# Side-chain swaps in an antibody Fv against a PTS EIIA type-4 domain-containing protein

The target was a PTS EIIA type-4 domain-containing protein from Gammaproteobacteria: MTPRLLLVAHAPLASALAAAAQTILGPPTLSTVAIDFDNDREDGGCEIVSALAEPSAQAGTLVLVDVAGASPCNSVLRAVGDRRDIEIVAGLGLAMLLRVYNYHNRDLATLATLAAEAGSRSTARLTPPI

The starting Fv, with each chain numbered sequentially, was: VH: EVKLEESGGGLVQPGRSMKLSCVASGFAFNLAFMNWVRQSPEKGLEWIAQIGDAENPDETYYSDSVKGRFTISRDDSKSSVYLQMKNLRSEDMGIYYCTWKLSFTSNWGQGTSVTVSS VL: DVVMTQTPLSLPVSLGDQASISCRSSQSLTEDEYNTYLHWYLQKPGQSPKLLIHRASYRASGVPDRFSGSGSGTDFTLKISRVEAEDLGVYFCSQADGYTMTFGGGTKLELK

A model of the two together, with the target as the first chain:
Amino acid sequence: MTPRLLLVAHAPLASALAAAAQTILGPPTLSTVAIDFDNDREDGGCEIVSALAEPSAQAGTLVLVDVAGASPCNSVLRAVGDRRDIEIVAGLGLAMLLRVYNYHNRDLATLATLAAEAGSRSTARLTPPI
Amino acid sequence: EVKLEESGGGLVQPGRSMKLSCVASGFAFNLAFMNWVRQSPEKGLEWIAQIGDAENPDETYYSDSVKGRFTISRDDSKSSVYLQMKNLRSEDMGIYYCTWKLSFTSNWGQGTSVTVSS
Amino acid sequence: DVVMTQTPLSLPVSLGDQASISCRSSQSLTEDEYNTYLHWYLQKPGQSPKLLIHRASYRASGVPDRFSGSGSGTDFTLKISRVEAEDLGVYFCSQADGYTMTFGGGTKLELK
């Protein structure tokens, strides 16, 4: 059994990243829901709460958010509360998402670690080739 | 365009060692899993080893037929993957391919031939 | 270990024929609605294998729509609706769950 994947980010980033990943990898390897968060919505958390309330496999939910401390992340933290079947990783970008899909058959805690490592190592200063 | 070029094959005596190399280009090598697969007339296609991406290069897997004798590694600064083969046997003879995989999308090199001759 | 069995071993055809190749696994390869660990490759003469179909039914990029894959669990089929000369070669099924791989023995698609 594999975790459910929830992408929560400033609009339109979550859906754009999901689409870009599908272009590269084909159909997703994990159940994926993308939520494009609008900072001006008073009920921005309702969609997150609804996604987290859906019956999931016993494997749990991995939530990837774009920026720690921002409204999408804070809304996720409020919706999650004390649940133990959810892991949250900030710094969502294309490399993190691709890595999670590559490791789709790992358990939730392992996927969260792999996602966080990808986020911390996906930014690099490059030297142009000669 | 994705390219994978294997090298390092050739003739080797039983019990000796050989190291294969594969140089990759054309997309994000650091995100890809890398595998070695061999092909012989007697056994067909046979998966040998896998190594995780650049951020998890210690996650390695081996077929039972080579476990303890073969070691897969990668050098991301050279976009290369290696197969160190020790204590070679006649059943190790074949064409060795490296493969580049993102999710289930994959590419294969053209292969390098390994002949184990007594 | 998962054993992959392909039939037939040789499939003689005329150009324009339909072709059908079977693959059976010793264990179910269907994990969930997203992941069936069955893949198809074509090896043309003198070339390395190339991916045709992943997860039983998804065509790889650039693969013509005359190729289709179907099946679930332990029984899988690759179909070619109208064989062309470029389709000749050996077809392999494999199981690959992201850690390990095993391959079928191959089916040679050849002219009568």

All structures and outcomes here were predicted by computation, and no binding was measured.

## Design 1: heavy p.Leu102Ser; light p.Tyr34Gln, p.Gly98Asn

Heavy Leu102 (CDR-H3) rested against target Leu25, light Tyr34 (CDR-L1) covered target Thr29, Leu30 and Ser31, and light Gly98 (CDR-L3) grazed target Asn105. Relative to the starting template, the swaps were a large predicted loss for binding. No reliable pose emerged, although shrinking the leucine and tyrosine plausibly cost nonpolar contact.

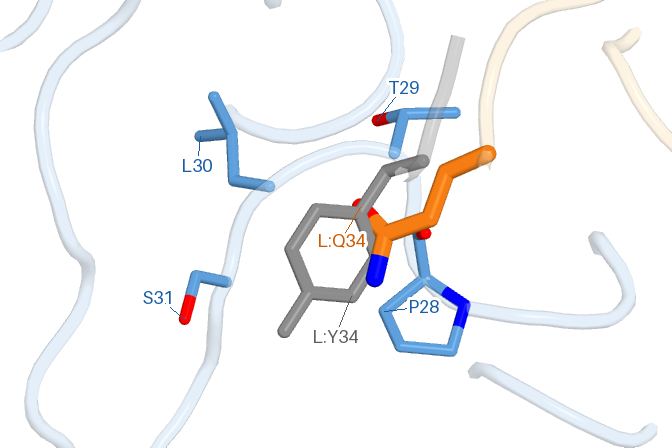
Light p.Tyr34Gln beside target Pro28 to Ser31, with the old side chain gray, the new one orange and target residues blue. In every panel, a dashed line is a polar contact in that particular model; the text goes by what most predictions agree on, which may be fewer bonds.

## Design 2: heavy p.Asn56Leu, p.Thr105Arg

Heavy Asn56 (CDR-H2) skimmed target Arg99, Tyr103 and Leu114, while heavy Thr105 (CDR-H3) just reached target Ile24 and Leu25. With both swaps, predicted engagement was roughly preserved. The leucine settled against target Tyr103 and Leu114, and the arginine met target Leu25 and hydrogen-bonded to the Ile24 backbone. These added contacts brought no clear advantage, so the template stayed.

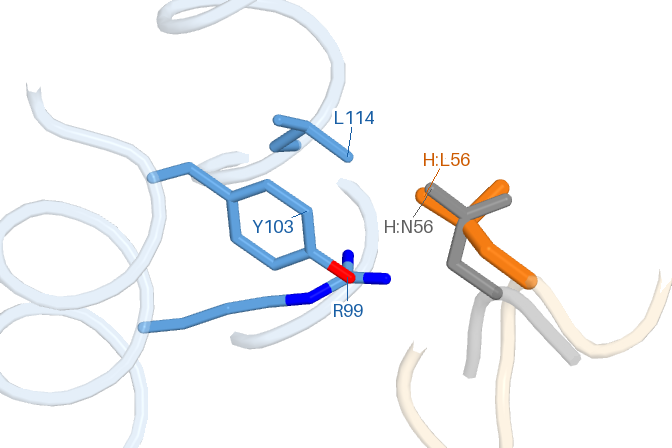
Heavy p.Asn56Leu with target Arg99, Tyr103 and Leu114.

## Design 3: heavy p.Phe33Pro, p.Ser103Arg

Heavy Phe33 (CDR-H1) lay against target Asn102 and Tyr103. Heavy Ser103 (CDR-H3) touched target Leu25 and shared a backbone hydrogen bond with target Asn102. The swaps rendered the modelled binder far less sticky, with no dependable placement. Proline may have sacrificed aromatic packing, or arginine may have crowded a snug site.

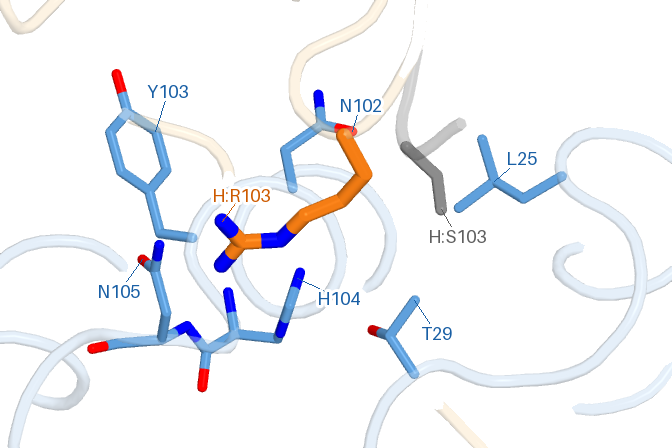
Heavy p.Ser103Arg overlaid on the template's pose, near target Leu25 and Asn102.

## Design 4: heavy p.Phe33Thr; light p.Arg55Val, p.Asp97Leu

Heavy Phe33 contacted target Asn102 and Tyr103. Light Arg55 (CDR-L2) hydrogen-bonded to the backbone of target Pro27 and Pro28, and light Asp97 (CDR-L3) made a backbone hydrogen bond with target Asn105. The set was a severe loss for computed binding. Its contacts were uncertain, but threonine cannot replace a ring's surface, nor valine's side chain donate hydrogen bonds.

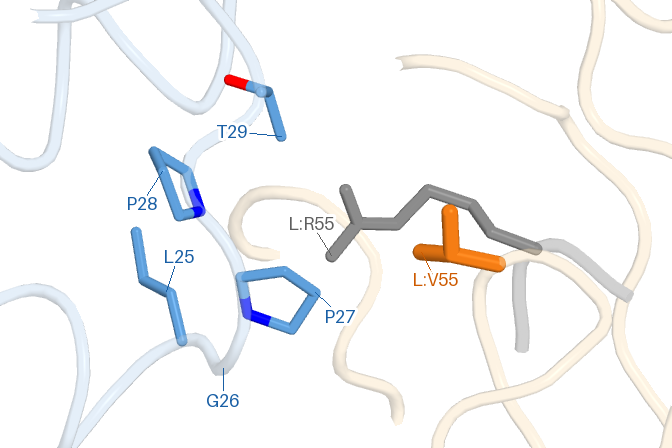
Light p.Arg55Val beside target Leu25 to Thr29.

## Design 5: heavy p.Asp53Tyr, p.Glu59Met

In CDR-H2, heavy Asp53 formed a salt bridge with target Arg99 and hydrogen-bonded to target Tyr103, while heavy Glu59 paired with target Arg106. Once the binder took on these swaps, its expected engagement was greatly impaired. It found no convincing pose, perhaps because both target arginines had lost acidic partners.

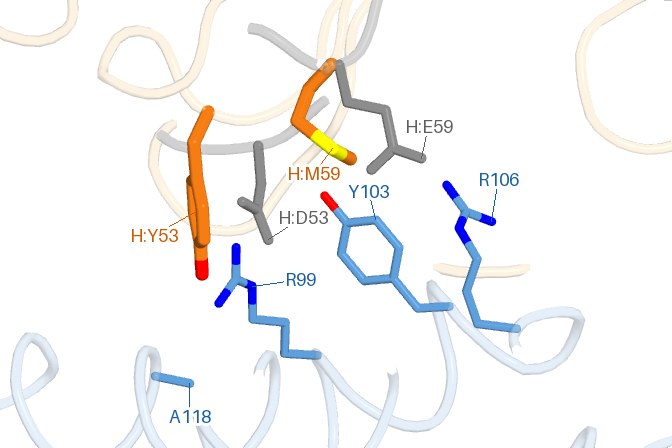
Heavy p.Asp53Tyr and p.Glu59Met overlaid on the template's pose, with target Arg99, Tyr103 and Arg106.

## Design 6: heavy p.Leu31Phe, p.Asp53Asn, p.Asn56Ser, p.Leu102Tyr

Heavy Leu31 (CDR-H1) nestled against Ala95 and Leu98 on a target helix. Heavy Asp53 paired with target Arg99, heavy Asn56 brushed that arginine, and heavy Leu102 met target Leu25. Together the swaps left the binder much less sticky in the prediction. With no trustworthy structure, oversized rings and a missing charge remained only possible causes.

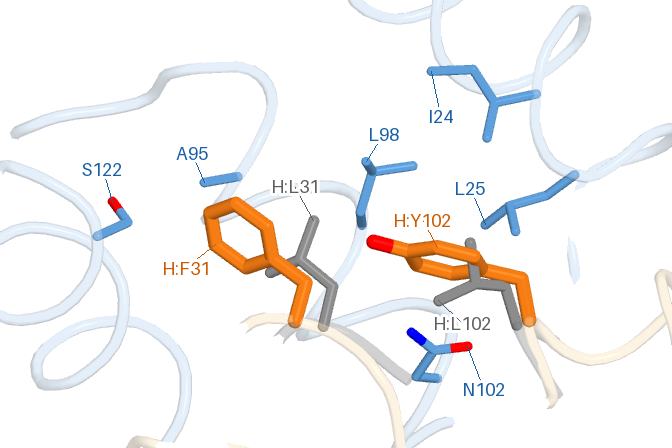
Heavy p.Leu31Phe and p.Leu102Tyr with target Leu25, Ala95, Leu98 and Asn102.

## Design 7: light p.Asn35Tyr, p.Tyr58Leu

Light Asn35 (CDR-L1) hydrogen-bonded to the backbone of target Thr29, and light Tyr58 (CDR-L2) leaned on target Pro27. The pair was a major predicted loss for binding, and the pose was unresolved. Small amides suit exposed backbone and aromatic rings stack well on proline, so either swap could have been responsible.

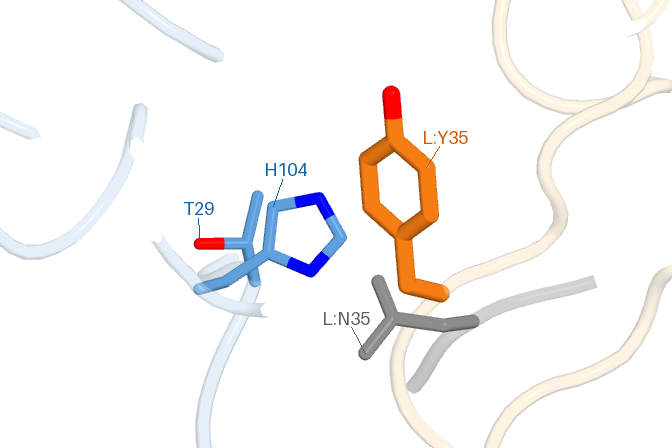
Light p.Asn35Tyr with target Thr29 and His104.

## Design 8: heavy p.Leu31Asn, p.Ser103Glu; light p.Tyr99Asp

Heavy Leu31 touched target Ala95 and Leu98, and heavy Ser103 touched target Leu25. Light Tyr99 (CDR-L3) lay along target Asn105 and Arg106, hydrogen-bonding to the latter. With these swaps, modelled engagement was sharply impaired and no firm pose remained. Burying an amide or acid against nonpolar residues may have been costly, as may losing the ring.

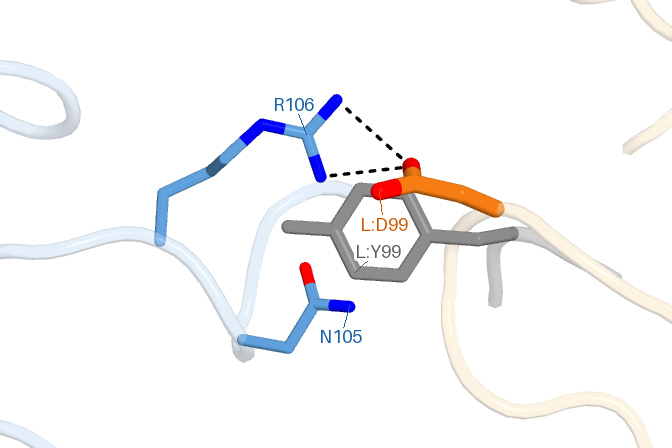
Light p.Tyr99Asp with target Asn105 and Arg106.

## Design 9: heavy p.Asp53Asn; light p.Arg55Pro

Heavy Asp53 held target Arg99 and Tyr103, while light Arg55 held the backbone of target Pro27 and Pro28. The swaps were predicted to make the binder far less sticky, and it could not be placed reliably. Asparagine keeps aspartate's shape without its charge, and proline donates no hydrogen bonds, so both polar anchors may have suffered.

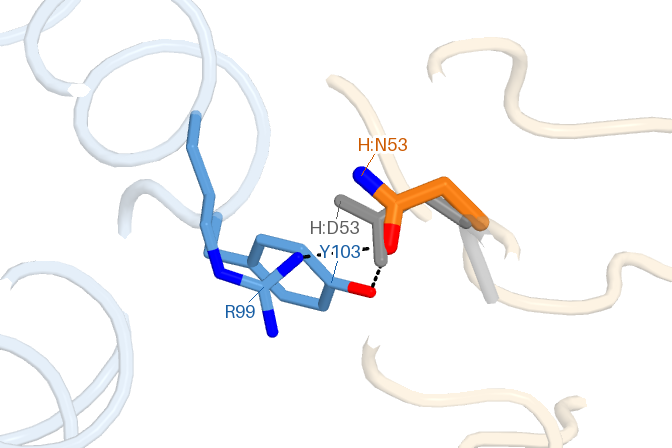
Heavy p.Asp53Asn with target Arg99 and Tyr103.

## Design 10: heavy p.Leu31Ala, p.Asp53Gln, p.Glu55Gln

Heavy Leu31 covered target Ala95 and Leu98, while heavy Asp53 and Glu55 (CDR-H2) formed salt bridges with target Arg99 and Arg121, respectively. The combination was a large loss for expected binding. No credible pose showed whether reduced packing or either neutralized acid mattered most.

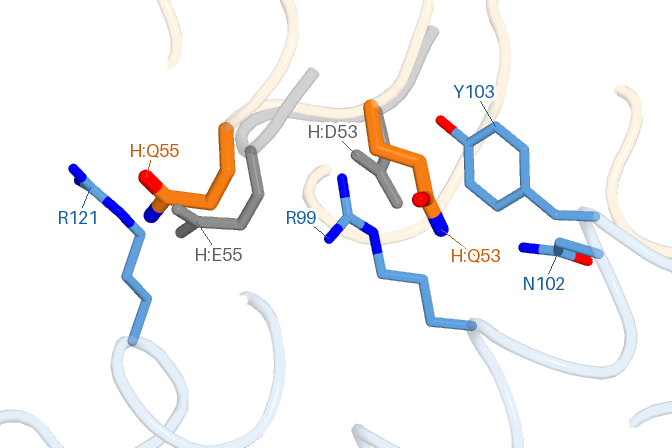
Heavy p.Glu55Gln and p.Asp53Gln overlaid on the template's pose, with target Arg99, Tyr103 and Arg121.

## Design 11: heavy p.Leu31His, p.Asp53Lys, p.Asn56Asp, p.Thr105Leu

Heavy Leu31 sat on target Ala95 and Leu98, and heavy Asp53 countered target Arg99. Heavy Asn56 and Thr105 made glancing contacts around target Tyr103 and Leu25, respectively. With all four swapped, computed engagement was badly impaired, leaving the starting template in place. The geometry was uncertain, but lysine might have repelled target Arg99.

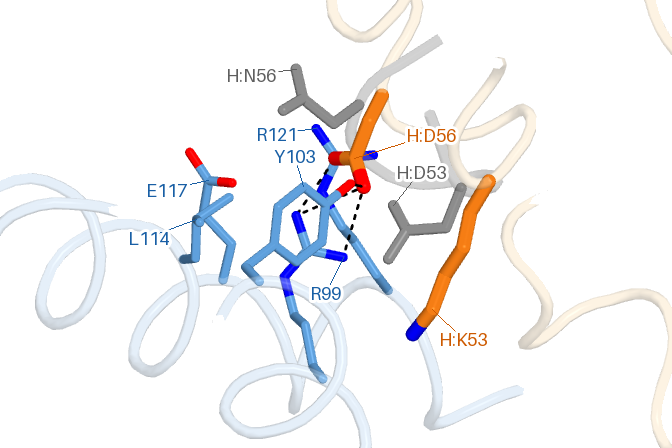
Heavy p.Asp53Lys and p.Asn56Asp with target Arg99, Tyr103 and Leu114.

## Design 12: heavy p.Gly52Arg, p.Glu55Leu, p.Thr105Ile

Heavy Gly52 (CDR-H2) grazed target Tyr103, and heavy Thr105 grazed target Ile24 and Leu25. Heavy Glu55 lay against target Arg99 and paired with target Arg121. The swaps rendered the modelled binder stickier, and this design became the template.

Heavy Leu55 spread across target Arg99, Glu117, Ala118 and Arg121, and heavy Ile105 pressed on target Leu25. Heavy Asn30 and Leu31 also picked up contacts with target Arg99. Nonpolar packing, which arginine's hydrocarbon stem can support, may have outweighed the lost salt bridge. Heavy Arg52 sat near the like-charged target Arg106, which did not explain the gain.

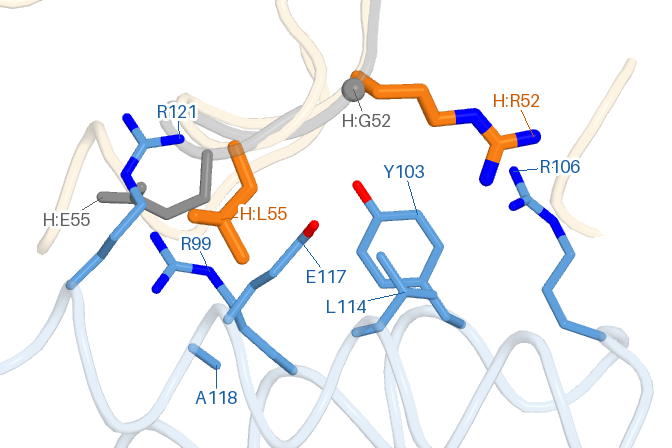
Heavy p.Glu55Leu and p.Gly52Arg with target Arg99, Arg106, Glu117, Ala118 and Arg121.

## Design 13: heavy p.Asn56Ser; light p.Gly98Glu

In the new template, heavy Asn56 hydrogen-bonded to target Tyr103, and light Gly98 scarcely reached target Asn105. The swaps were a predicted gain for binding, and both were carried forward.

Heavy Ser56 hydrogen-bonded to target Arg99, while light Glu98 met target Asn105 and formed a salt bridge with target Arg106. Heavy Leu31 traded target Arg99 for Leu98, heavy Asn30 lost its bond to target Arg99, and heavy Leu55 left target Ala118. The new acid may have offset the positive charge around target Arg106, although neither swap was tested alone.

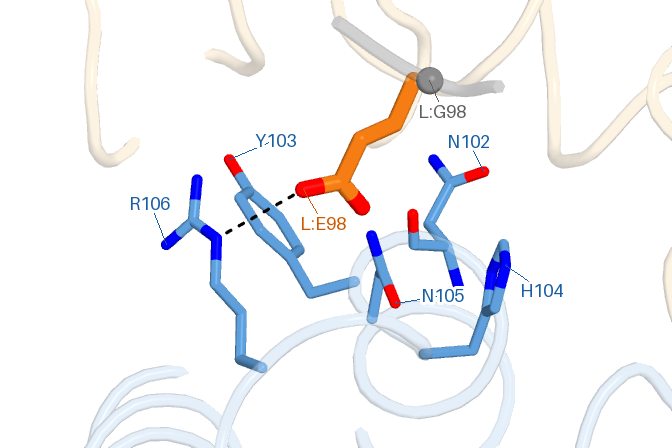
Light p.Gly98Glu beside target Asn102 to Arg106.

## Design 14: heavy p.Ala54Gly; light p.Tyr34Arg

Heavy Ala54 (CDR-H2) had no lasting target contact. Light Tyr34 now rested on target Thr29 and Ser31, hydrogen-bonding to the serine. When the binder took on both swaps, its predicted engagement was enhanced, and they joined the template.

Light Arg34 lacked that hydrogen bond but stretched along target Thr29, Leu30 and Ser31. Heavy Gly54 brushed target Arg121, and heavy Leu55 regained target Ala118. The long arginine may have followed the target loop well, or glycine may have let CDR-H2 settle.

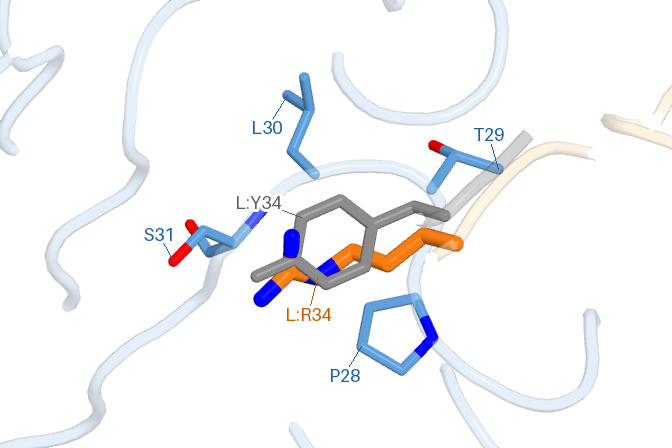
Light p.Tyr34Arg beside target Pro28 to Ser31.

## Design 15: heavy p.Lys101Arg; light p.Ala96Gly, p.Asp97Asn, p.Met101Glu

Heavy Lys101 (CDR-H3) only skimmed target Asn102. In this template, light Ala96, Asp97 and Met101 (CDR-L3) made no persistent target contact. The swaps made the binder stickier in the prediction and were kept.

Heavy Arg101 still skimmed target Asn102, light Asn97 grazed target His104 and Asn105, and light Gly96 and Glu101 formed no stable contact. Light Arg55 gained packing against target Thr29, but light Glu98 lost its salt bridge. These contacts did not account for the improvement.

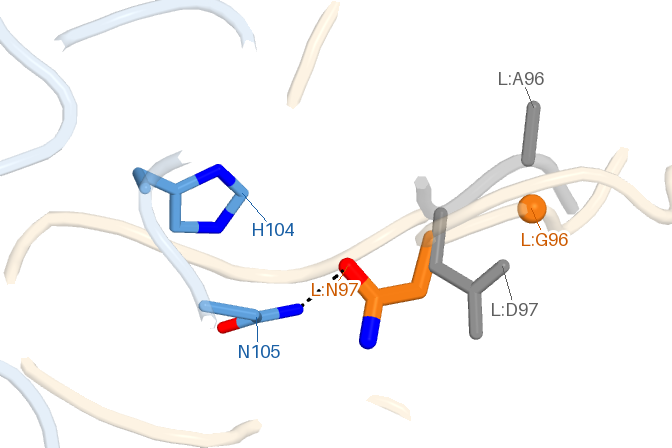
Light p.Asp97Asn and p.Ala96Gly with target His104 and Asn105.

## The resulting Fv

The best design combined the swaps of designs 12 through 15, had a confidently modelled interface, and was predicted to bind far better than the start: VH: EVKLEESGGGLVQPGRSMKLSCVASGFAFNLAFMNWVRQSPEKGLEWIAQIRDGLSPDETYYSDSVKGRFTISRDDSKSSVYLQMKNLRSEDMGIYYCTWRLSFISNWGQGTSVTVSS VL: DVVMTQTPLSLPVSLGDQASISCRSSQSLTEDERNTYLHWYLQKPGQSPKLLIHRASYRASGVPDRFSGSGSGTDFTLKISRVEAEDLGVYFCSQGNEYTETFGGGTKLELK

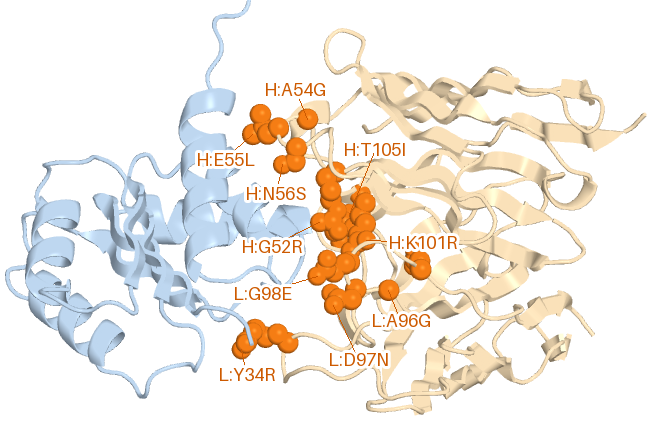
The whole final complex, with the target pale blue, the binder pale orange and the changed side chains as orange spheres.

## What this target wanted from a binder

The predictions favored acids at heavy 53 and 59, facing target Arg99 and Arg106, together with nonpolar packing on the target helices. That packing came from heavy Leu31 on target Ala95, heavy Phe33 on target Asn102 and Tyr103, heavy Leu55 around target Ala118, and heavy Phe27, Leu102 and Ile105 over target Ile24 and Leu25. A small serine at heavy 103 kept its backbone bond to target Asn102.

Along the target loop from Pro27 to Ser31, the predictions favored hydrogen-bonding side chains at light Asn35 and Arg55, an aromatic ring at light Tyr58, and a long side chain at light Arg34.

They argued against replacing heavy Asp53, since every design that did so fared far worse, as did those replacing heavy Leu31, Phe33, Leu102 or Ser103, or light Arg55. Because swaps always came in groups, each preference remained an inference: heavy p.Asn56Ser appeared in both a predicted loss and a predicted gain.